Designing a minibinder against a TF-B3 domain-containing protein

A tyrosine on a target helix offers both an aromatic ring to pack against and a hydroxyl to hydrogen-bond with, about two turns from an arginine. This site belongs to a TF-B3 domain-containing protein from Triticum urartu, and the sequence used may be just one domain of it.

Target sequence: MEDCSCGCLAKMARIAEGCVYESGLELTQSQRRGQLSCLLYCNHGFRAPYVCRLTVGDLKESWKMSPRIRIVAPSSGVLKMETSDKNGYQLMEVAYHIDFDGCINLTTGWKEFVAESGFEDGDVVMVMFSREDDSLTFRIYVM

The starting design is a helical minibinder of 80 residues: SLQEYIKEYKKYSPKEVIKAFKKIYKKALKLYPKKKRLAKRAARNFQDGVRHKPKLIHEFMALFLEMLEDDGFDIDELVS

The predicted pose of the binder on its target:
């Protein structure tokens, strides 16, 4: 079934090496351990996780993500966003569109999701997404 | 080390690990008020991990302790 703890951690370290990282981003050792923890509990069927530092501009009204994130999806729609708080996970709907440069833009609903999630300027996050049947889900983990 | 923490905490039941986690977290907040955000981040990570994959609670505990240690918390003080 699942490997022993040593094998699982080594596998997660290799997956972390395969993530797409924002240019110039360096993780502290504590953040790398937090990343391993997130990878251990998340579904590893996600497309190339993206790691980045959130800025104040990213947290205002909308978020245009790096063109290095590759998503196969309709050019616009609504996706489900998942995060957690003390009382459990919240699942919120956020509108998106994909520009001709390939960048996904999170628009209507994003500001509300930020407020509920408590993201702050400077947070380093891992963005993962999955496609289940007829829905697109984003998961954003603070590392 | 991470492997040493995993081995040490495997002696304890999940309930005992959660109890230890809560004590260590509370003490970290009390003794390191200037590192409150760092402690909260590490604690959130542990709680999320256990909720999603409770069978890996010992690994999440070890990672929690290593995150605190990497951020300058004195683990021996917190567990005493």
């Amino acid at each position: 079934m699942e490997d022993c703890s040593c094998g699982c951690l080594a596998k997660m370290a290799r997956i972390a090496e395969g993530c797409v990282y924002e240019s110039g981003l360096e993780l502290t050792q504590s953040q790398r351990r937090g990343q391993l923890s997130c990878l251990l509990y998340c579904n590893h069927g996600f497309r190339a996780p993206y790691v980045c530092r959130l800025t104040v501009g990213d947290l205002k009204e909308s978020w245009k993500m790096s063109p290095r994130i590759r998503i196969v999806a309709p050019s616009s729609g609504v996706l489900k966003m998942e995060t957690s708080d003390k009382n459990g996970y919240q699942l919120m709907e956020v509108a998106y569109h994909i520009d001709f440069d390939g960048c996904i833009n999170l628009t209507t609903g994003w500001k509300e999701f930020v407020a509920e999630s408590g993201f702050e300027d400077g947070d380093v996050v891992m963005v993962m997404f999955s496609r289940e049947d007829d829905s697109l889900t984003f998961r954003i983990y603070v590392m | 080390s991470l492997q040493e923490y995993i081995k040490e905490y495997k002696k304890y039941s999940p309930k005992e690990v959660i109890k230890a986690f809560k004590k260590i977290y509370k003490k970290a907040l009390k003794l390191y008020p200037k590192k409150k955000r760092l402690a909260k981040r590490a604690a959130r990570n542990f709680q999320d991990g256990v909720r999603h994959k409770p069978k890996l609670i010992h690994e999440f505990m070890a990672l929690f302790l290593e995150m605190l240690e990497d951020d300058g918390f004195d683990i021996d003080e917190l567990v005493s």

Every structure here is computed, and every gain, loss or lack of change is likewise an estimate, not a measurement.

At the start, binder helix 4 lies along the target helix that carries R33 and Y41, while binder helix 3 reaches target Y41, S84 and M143. Each variant is built from, and compared with, the parent sequence, meaning the best design so far. Swaps always refer to binder residues.

1. What does D48→N do in helix 3? Predicted binding stays about the same, and the swap is not kept. Asparagine is close to aspartate in shape and still rests against target Y41. Its hydrogen bond with target S84 now goes to the backbone.

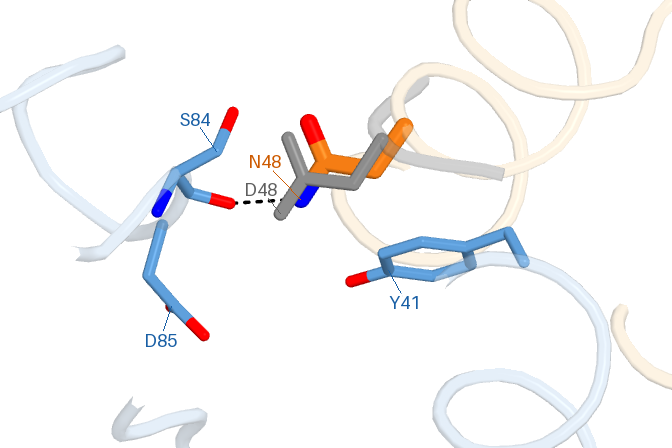
D48→N beside target Y41, S84 and D85, with the old side chain in gray, the new one in orange and target residues in blue. Dashes in these pictures mark polar contacts in a single prediction; a bond that most other predictions lack is treated as absent in the text.

2. How does R37→K/L56→D fare? It is predicted to diminish binding sharply and is dropped. Lysine preserves the salt bridges from helix 3 to target E120 and D123, and binder loop position 56 only grazes target L40 before and after. The contacts leave the loss unexplained, though a carboxylate may be costly beside a leucine.

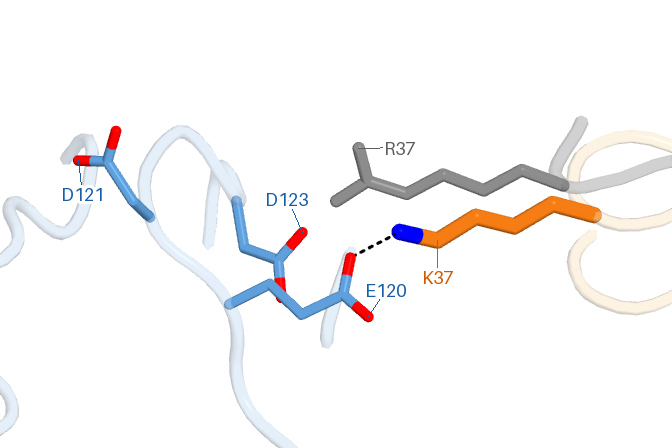
R37→K near target E120, D121 and D123.

3. What follows from R37→Y/N45→H/H52→I, all in helix 3? This variant is predicted to boost binding and becomes the parent sequence. Binder H45 gives up asparagine's hydrogen bond to target S37, instead fitting against target G34 and S37 and hydrogen-bonding to Y41. Glycine's lack of a side chain plausibly leaves room for the ring. Binder I52 still meets target Y41, while Y37 loses the salt bridges to target E120 and D123. No single swap can be credited.

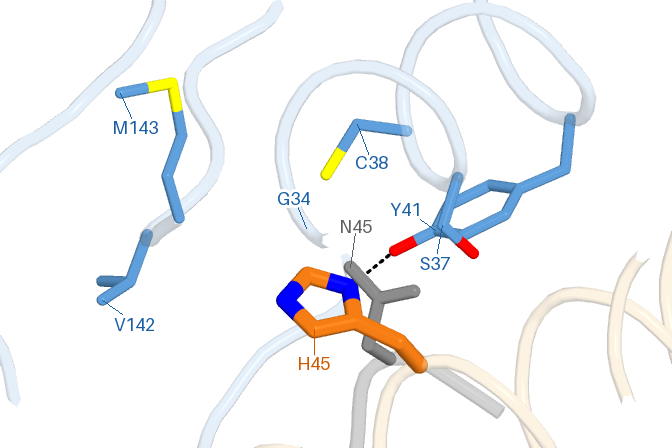
N45→H among target G34, S37, Y41 and V142.

4. What is the effect of K10→E/R41→M/R44→K? The swaps are predicted to diminish binding, so the parent sequence stands. Binder position 10, in helix 1, loses its hydrogen bond to target S5, and position 41 loses one to target S30. Binder K44 gains a salt bridge with target D85 and a bond to the S84 backbone. However, binder D48 loses its own bond to S84 and sits near the like-charged D85. The losses seem to outweigh the gains.

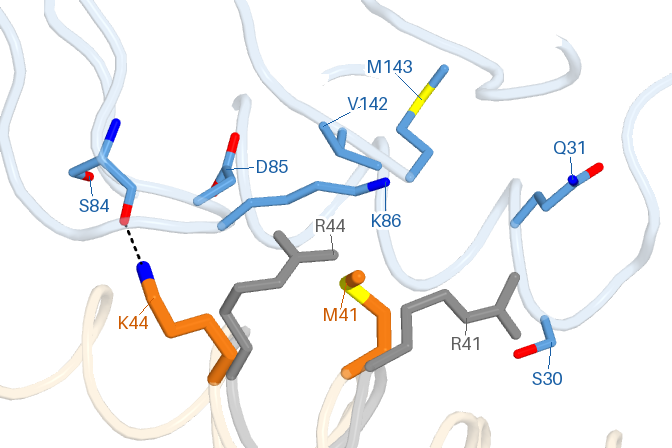
R44→K and R41→M with target S30, S84, D85 and M143.

5. Does E66→M in helix 4 make a difference? Little change in binding is predicted, and the variant is set aside. The salt bridge with target R33 disappears, but methionine still lies against that arginine. This suggests that nonpolar contact can stand in for the charge pair here.

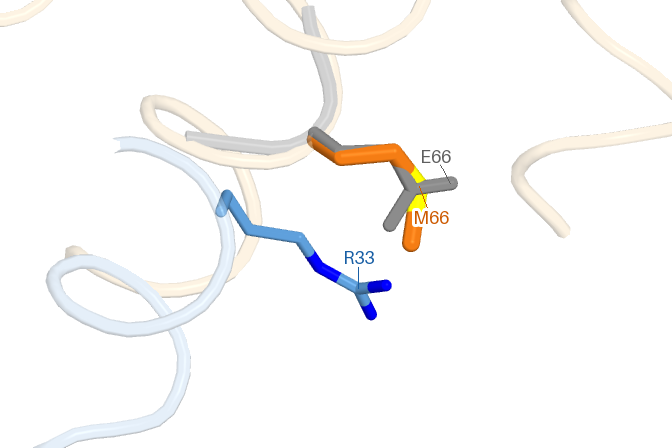
E66→M next to target R33.

6. What happens with R41→L/R44→T/F60→Q? The combination is predicted to diminish binding greatly and is discarded. The binder cannot be placed reliably, so its new contacts are unknown. In the parent sequence, R41 touches target S30 and M143, R44 makes only marginal contact, and F60 covers target L40 and Y41. A polar glutamine may suit that hydrophobic patch poorly, but its effect is not isolated.

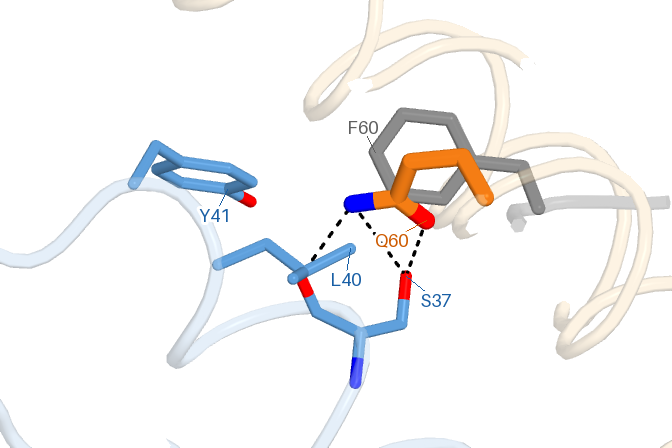
F60→Q with target S37, L40 and Y41.

7. How does R51→K/E66→R/D70→N compare? Predicted binding is much diminished, and the parent sequence is retained. No dependable model of the complex emerges. Binder R51 only skims target S84 beforehand, whereas E66 and D70 both form salt bridges with target R33. Removing both acids and adding a positive charge probably turns attraction into repulsion.

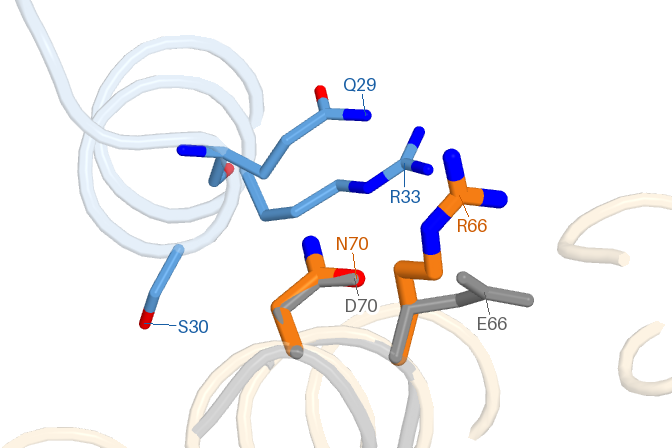
D70→N and E66→R, laid onto the earlier design's pose, by target Q29, S30 and R33.

8. What comes of F60→M/E66→R? This pair is predicted to diminish binding steeply and is not kept. Methionine retains phenylalanine's contact with target L40 and Y41, while binder R66 replaces a salt bridge with a positive charge close to target R33. Repulsion is the likelier cause, although the swaps are not separated here.

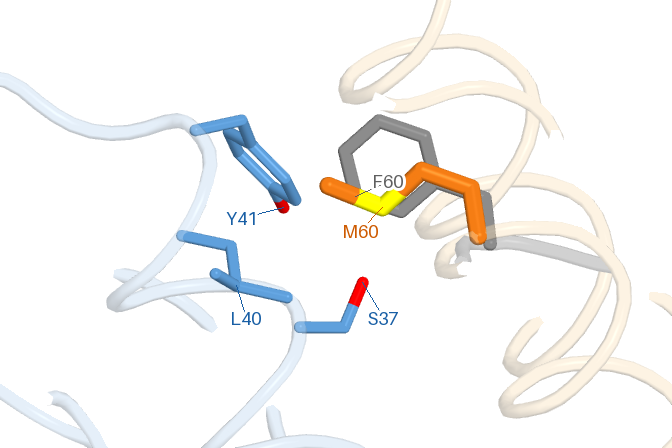
F60→M beside target S37, L40 and Y41.

9. What does M67→N do on its own? It is predicted to diminish binding severely, so methionine stays. Binder M67, in helix 4, lies over target R33 and G34. Asparagine keeps the R33 contact and hydrogen-bonds to target S30, but no longer covers G34. A long nonpolar side chain apparently fills the space above the glycine in a way that a short amide cannot.

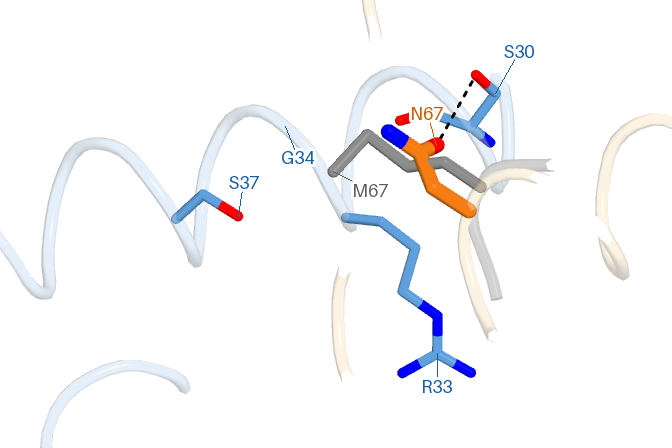
M67→N among target S30, R33, G34 and S37.

10. What does D48→N do in the current parent sequence? This time it is predicted to boost binding, and it is carried forward. Binder N48 rests on target Y41 and bonds to the S84 backbone, as in variant 1, but now also hydrogen-bonds to Y41. The binder's new neighbors, H45 and I52, may help align that bond. The value of a swap can depend on its surroundings.

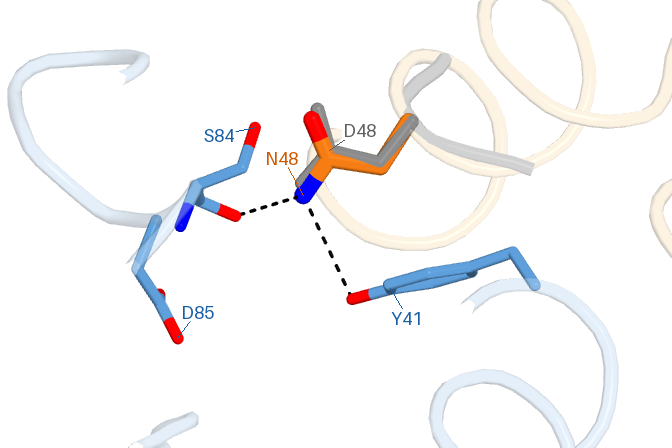
D48→N with target Y41, S84 and D85.

11. Where does R41→L/F60→W lead? The variant is predicted to diminish binding markedly and is dropped. Leucine contacts target V142 and M143 but cannot make arginine's hydrogen bond to target S30. Tryptophan touches target S37, L40 and Y41, just as phenylalanine does. Losing the arginine, crowding from the larger ring, or both could be responsible.

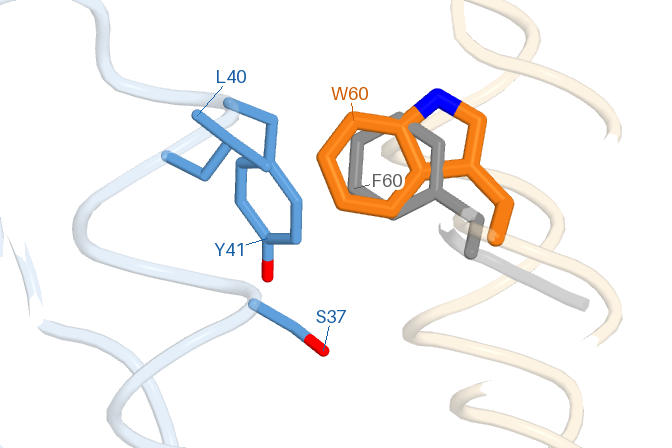
F60→W against target S37, L40 and Y41.

12. How does E59→S/L63→A/D70→K in helix 4 turn out? Binding is predicted to be greatly diminished, and none of the swaps is kept. The binder's position on the target becomes uncertain. In the parent sequence, E59 meets target S5 and L9, L63 nestles against target R33, L36 and S37, and D70 pairs with the charge of R33. Alanine could leave a cavity, and lysine could repel the arginine.

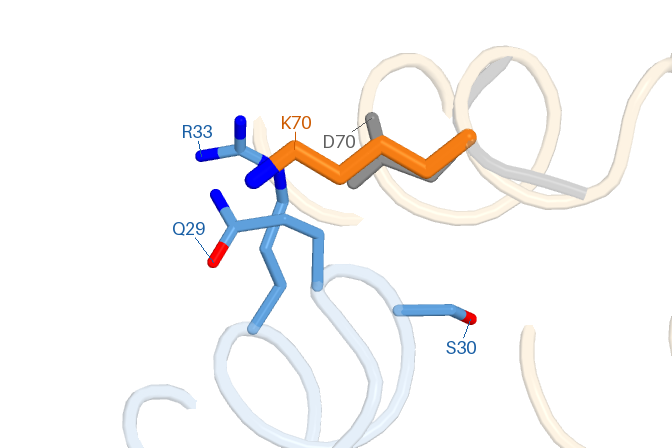
D70→K, laid onto the earlier design's pose, near target Q29, S30 and R33.

13. What is the result of R44→I/E66→M? Together the swaps are predicted to boost binding, and both enter the parent sequence. Binder R44, by now salt-bridged to target D85, gives way to an isoleucine that keeps contact with target D85 and K86. Binder R41 leaves target S30, takes over the D85 salt bridge and reaches V142. Binder M66 stays against target R33 without a charge pair. Since E66→M alone is neutral in an earlier background, the helix 3 rearrangement is a plausible but unproven explanation.

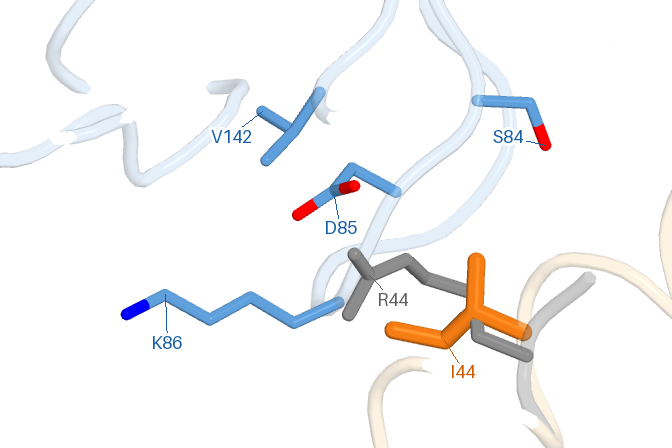
R44→I beside target S84, D85, K86 and V142.

14. Does Y37→F/F60→M shift the balance? Predicted binding is essentially unchanged, and the parent sequence stays. Binder position 37 hardly engages the target with either ring. Methionine holds on to target L40 and Y41 but not S37, and binder K53 loses its hydrogen bond to the L40 backbone. This apparent tolerance of methionine supports the inference that E66→R drives the loss in variant 8.

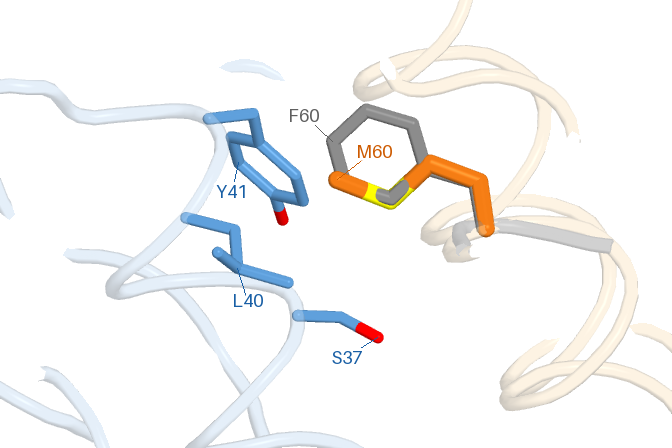
F60→M near target S37, L40 and Y41.

15. What about L63→Q/M67→V/D71→K? These swaps are predicted to diminish binding heavily and are discarded. The modelled complex is too uncertain to read. Beforehand, binder L63 and M67 together cover target S30, R33, G34, L36 and S37, and binder D71 hydrogen-bonds to S30. Added polarity, a shorter branched side chain and a reversed charge could each disturb this fit.

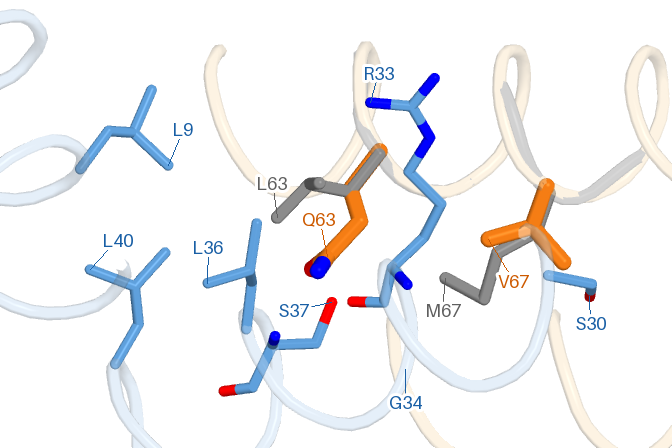
L63→Q and M67→V, laid onto the earlier design's pose, with target S30, R33, G34, L36 and S37.

16. How does K10→R/H45→Q/I52→H perform? It is predicted to diminish binding and is not adopted. The direct contacts do not show why: binder R10 still bonds to target S5, Q45 keeps histidine's partners, and H52 remains on target Y41. Elsewhere, binder Y37 gains a hydrogen bond to target D123, but binder R41, K53 and M67 lose contacts with target M143, L40 and S30, respectively. The overall fit may have loosened.

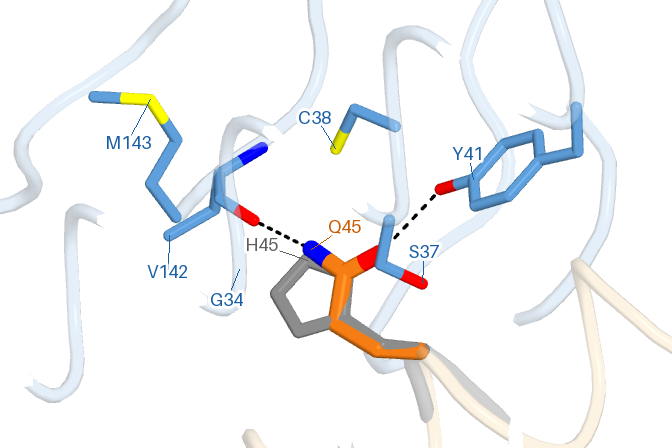
H45→Q among target G34, S37, Y41 and V142.

17. What does L2→F/I6→K/E59→S bring? Binding is predicted to hold about level, so the parent sequence is retained. In helix 1, two glancing contacts become closer: F2 leans on target L9, and K6 forms a salt bridge with target D3 and a hydrogen bond to the C4 backbone. Binder position 59 moves from target S5 and L9 to C4. Binder Y37 gains a bond to target D123, while M67 loses touch with target S30. New contacts need not add up to a net gain.

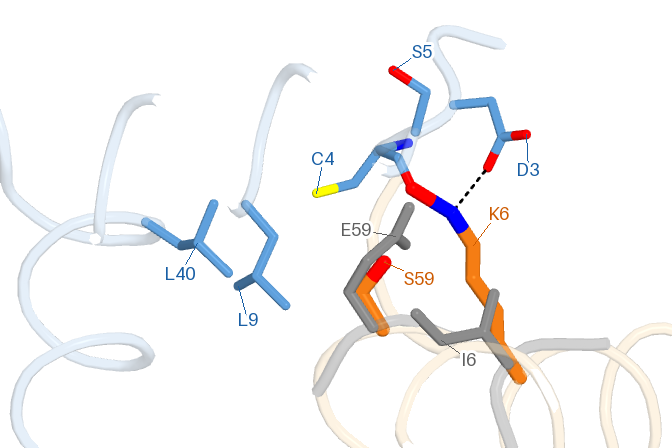
E59→S and I6→K with target D3, C4, S5 and L9.

The best design overall is variant 13, which carries R37→Y/R44→I/N45→H/D48→N/H52→I/E66→M and is predicted to bind far better than the starting design, with a confidently modelled interface.

Its sequence is: SLQEYIKEYKKYSPKEVIKAFKKIYKKALKLYPKKKYLAKRAAIHFQNGVRIKPKLIHEFMALFLMMLEDDGFDIDELVS

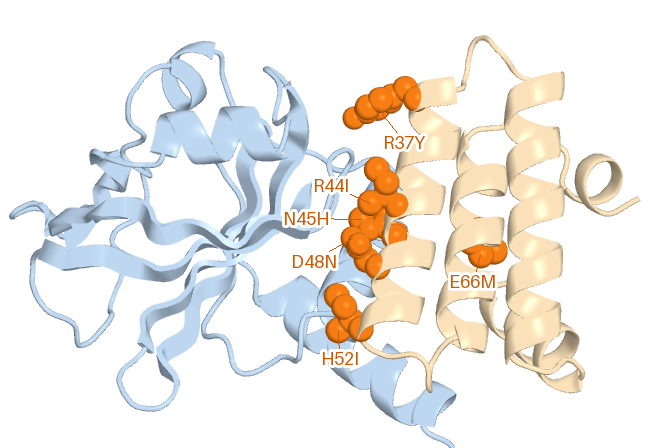
The final complex, with the target in pale blue, the binder in pale orange and side chains that differ from the start as orange spheres.

The predictions favor a binder whose helix 4 presents a nonpolar face to the target helix. Binder M67 covers target G34 and has the clearest individual support. Binder L63 meets target R33, L36 and S37, and F60 covers target L40 and Y41, where methionine also seems acceptable. Around target R33, the favored arrangement is an acid at binder position 70 and methionine or glutamate at 66, with binder D71 bonding to target S30 nearby.

On helix 3, the predictions favor surrounding target Y41 with hydrogen-bonding histidine and asparagine at binder positions 45 and 48, plus a nonpolar isoleucine at 52. Binder R41 supplies a positive partner for target D85, with I44 packed alongside. The salt bridges from binder position 37 appear dispensable.

The main things to avoid are a short polar residue at binder position 67 and positive charge facing target R33. Replacing binder R41 or L63, putting glutamine or tryptophan at 60, and placing an acid at 56 also accompany predicted losses, though each is tested only in combination with other swaps.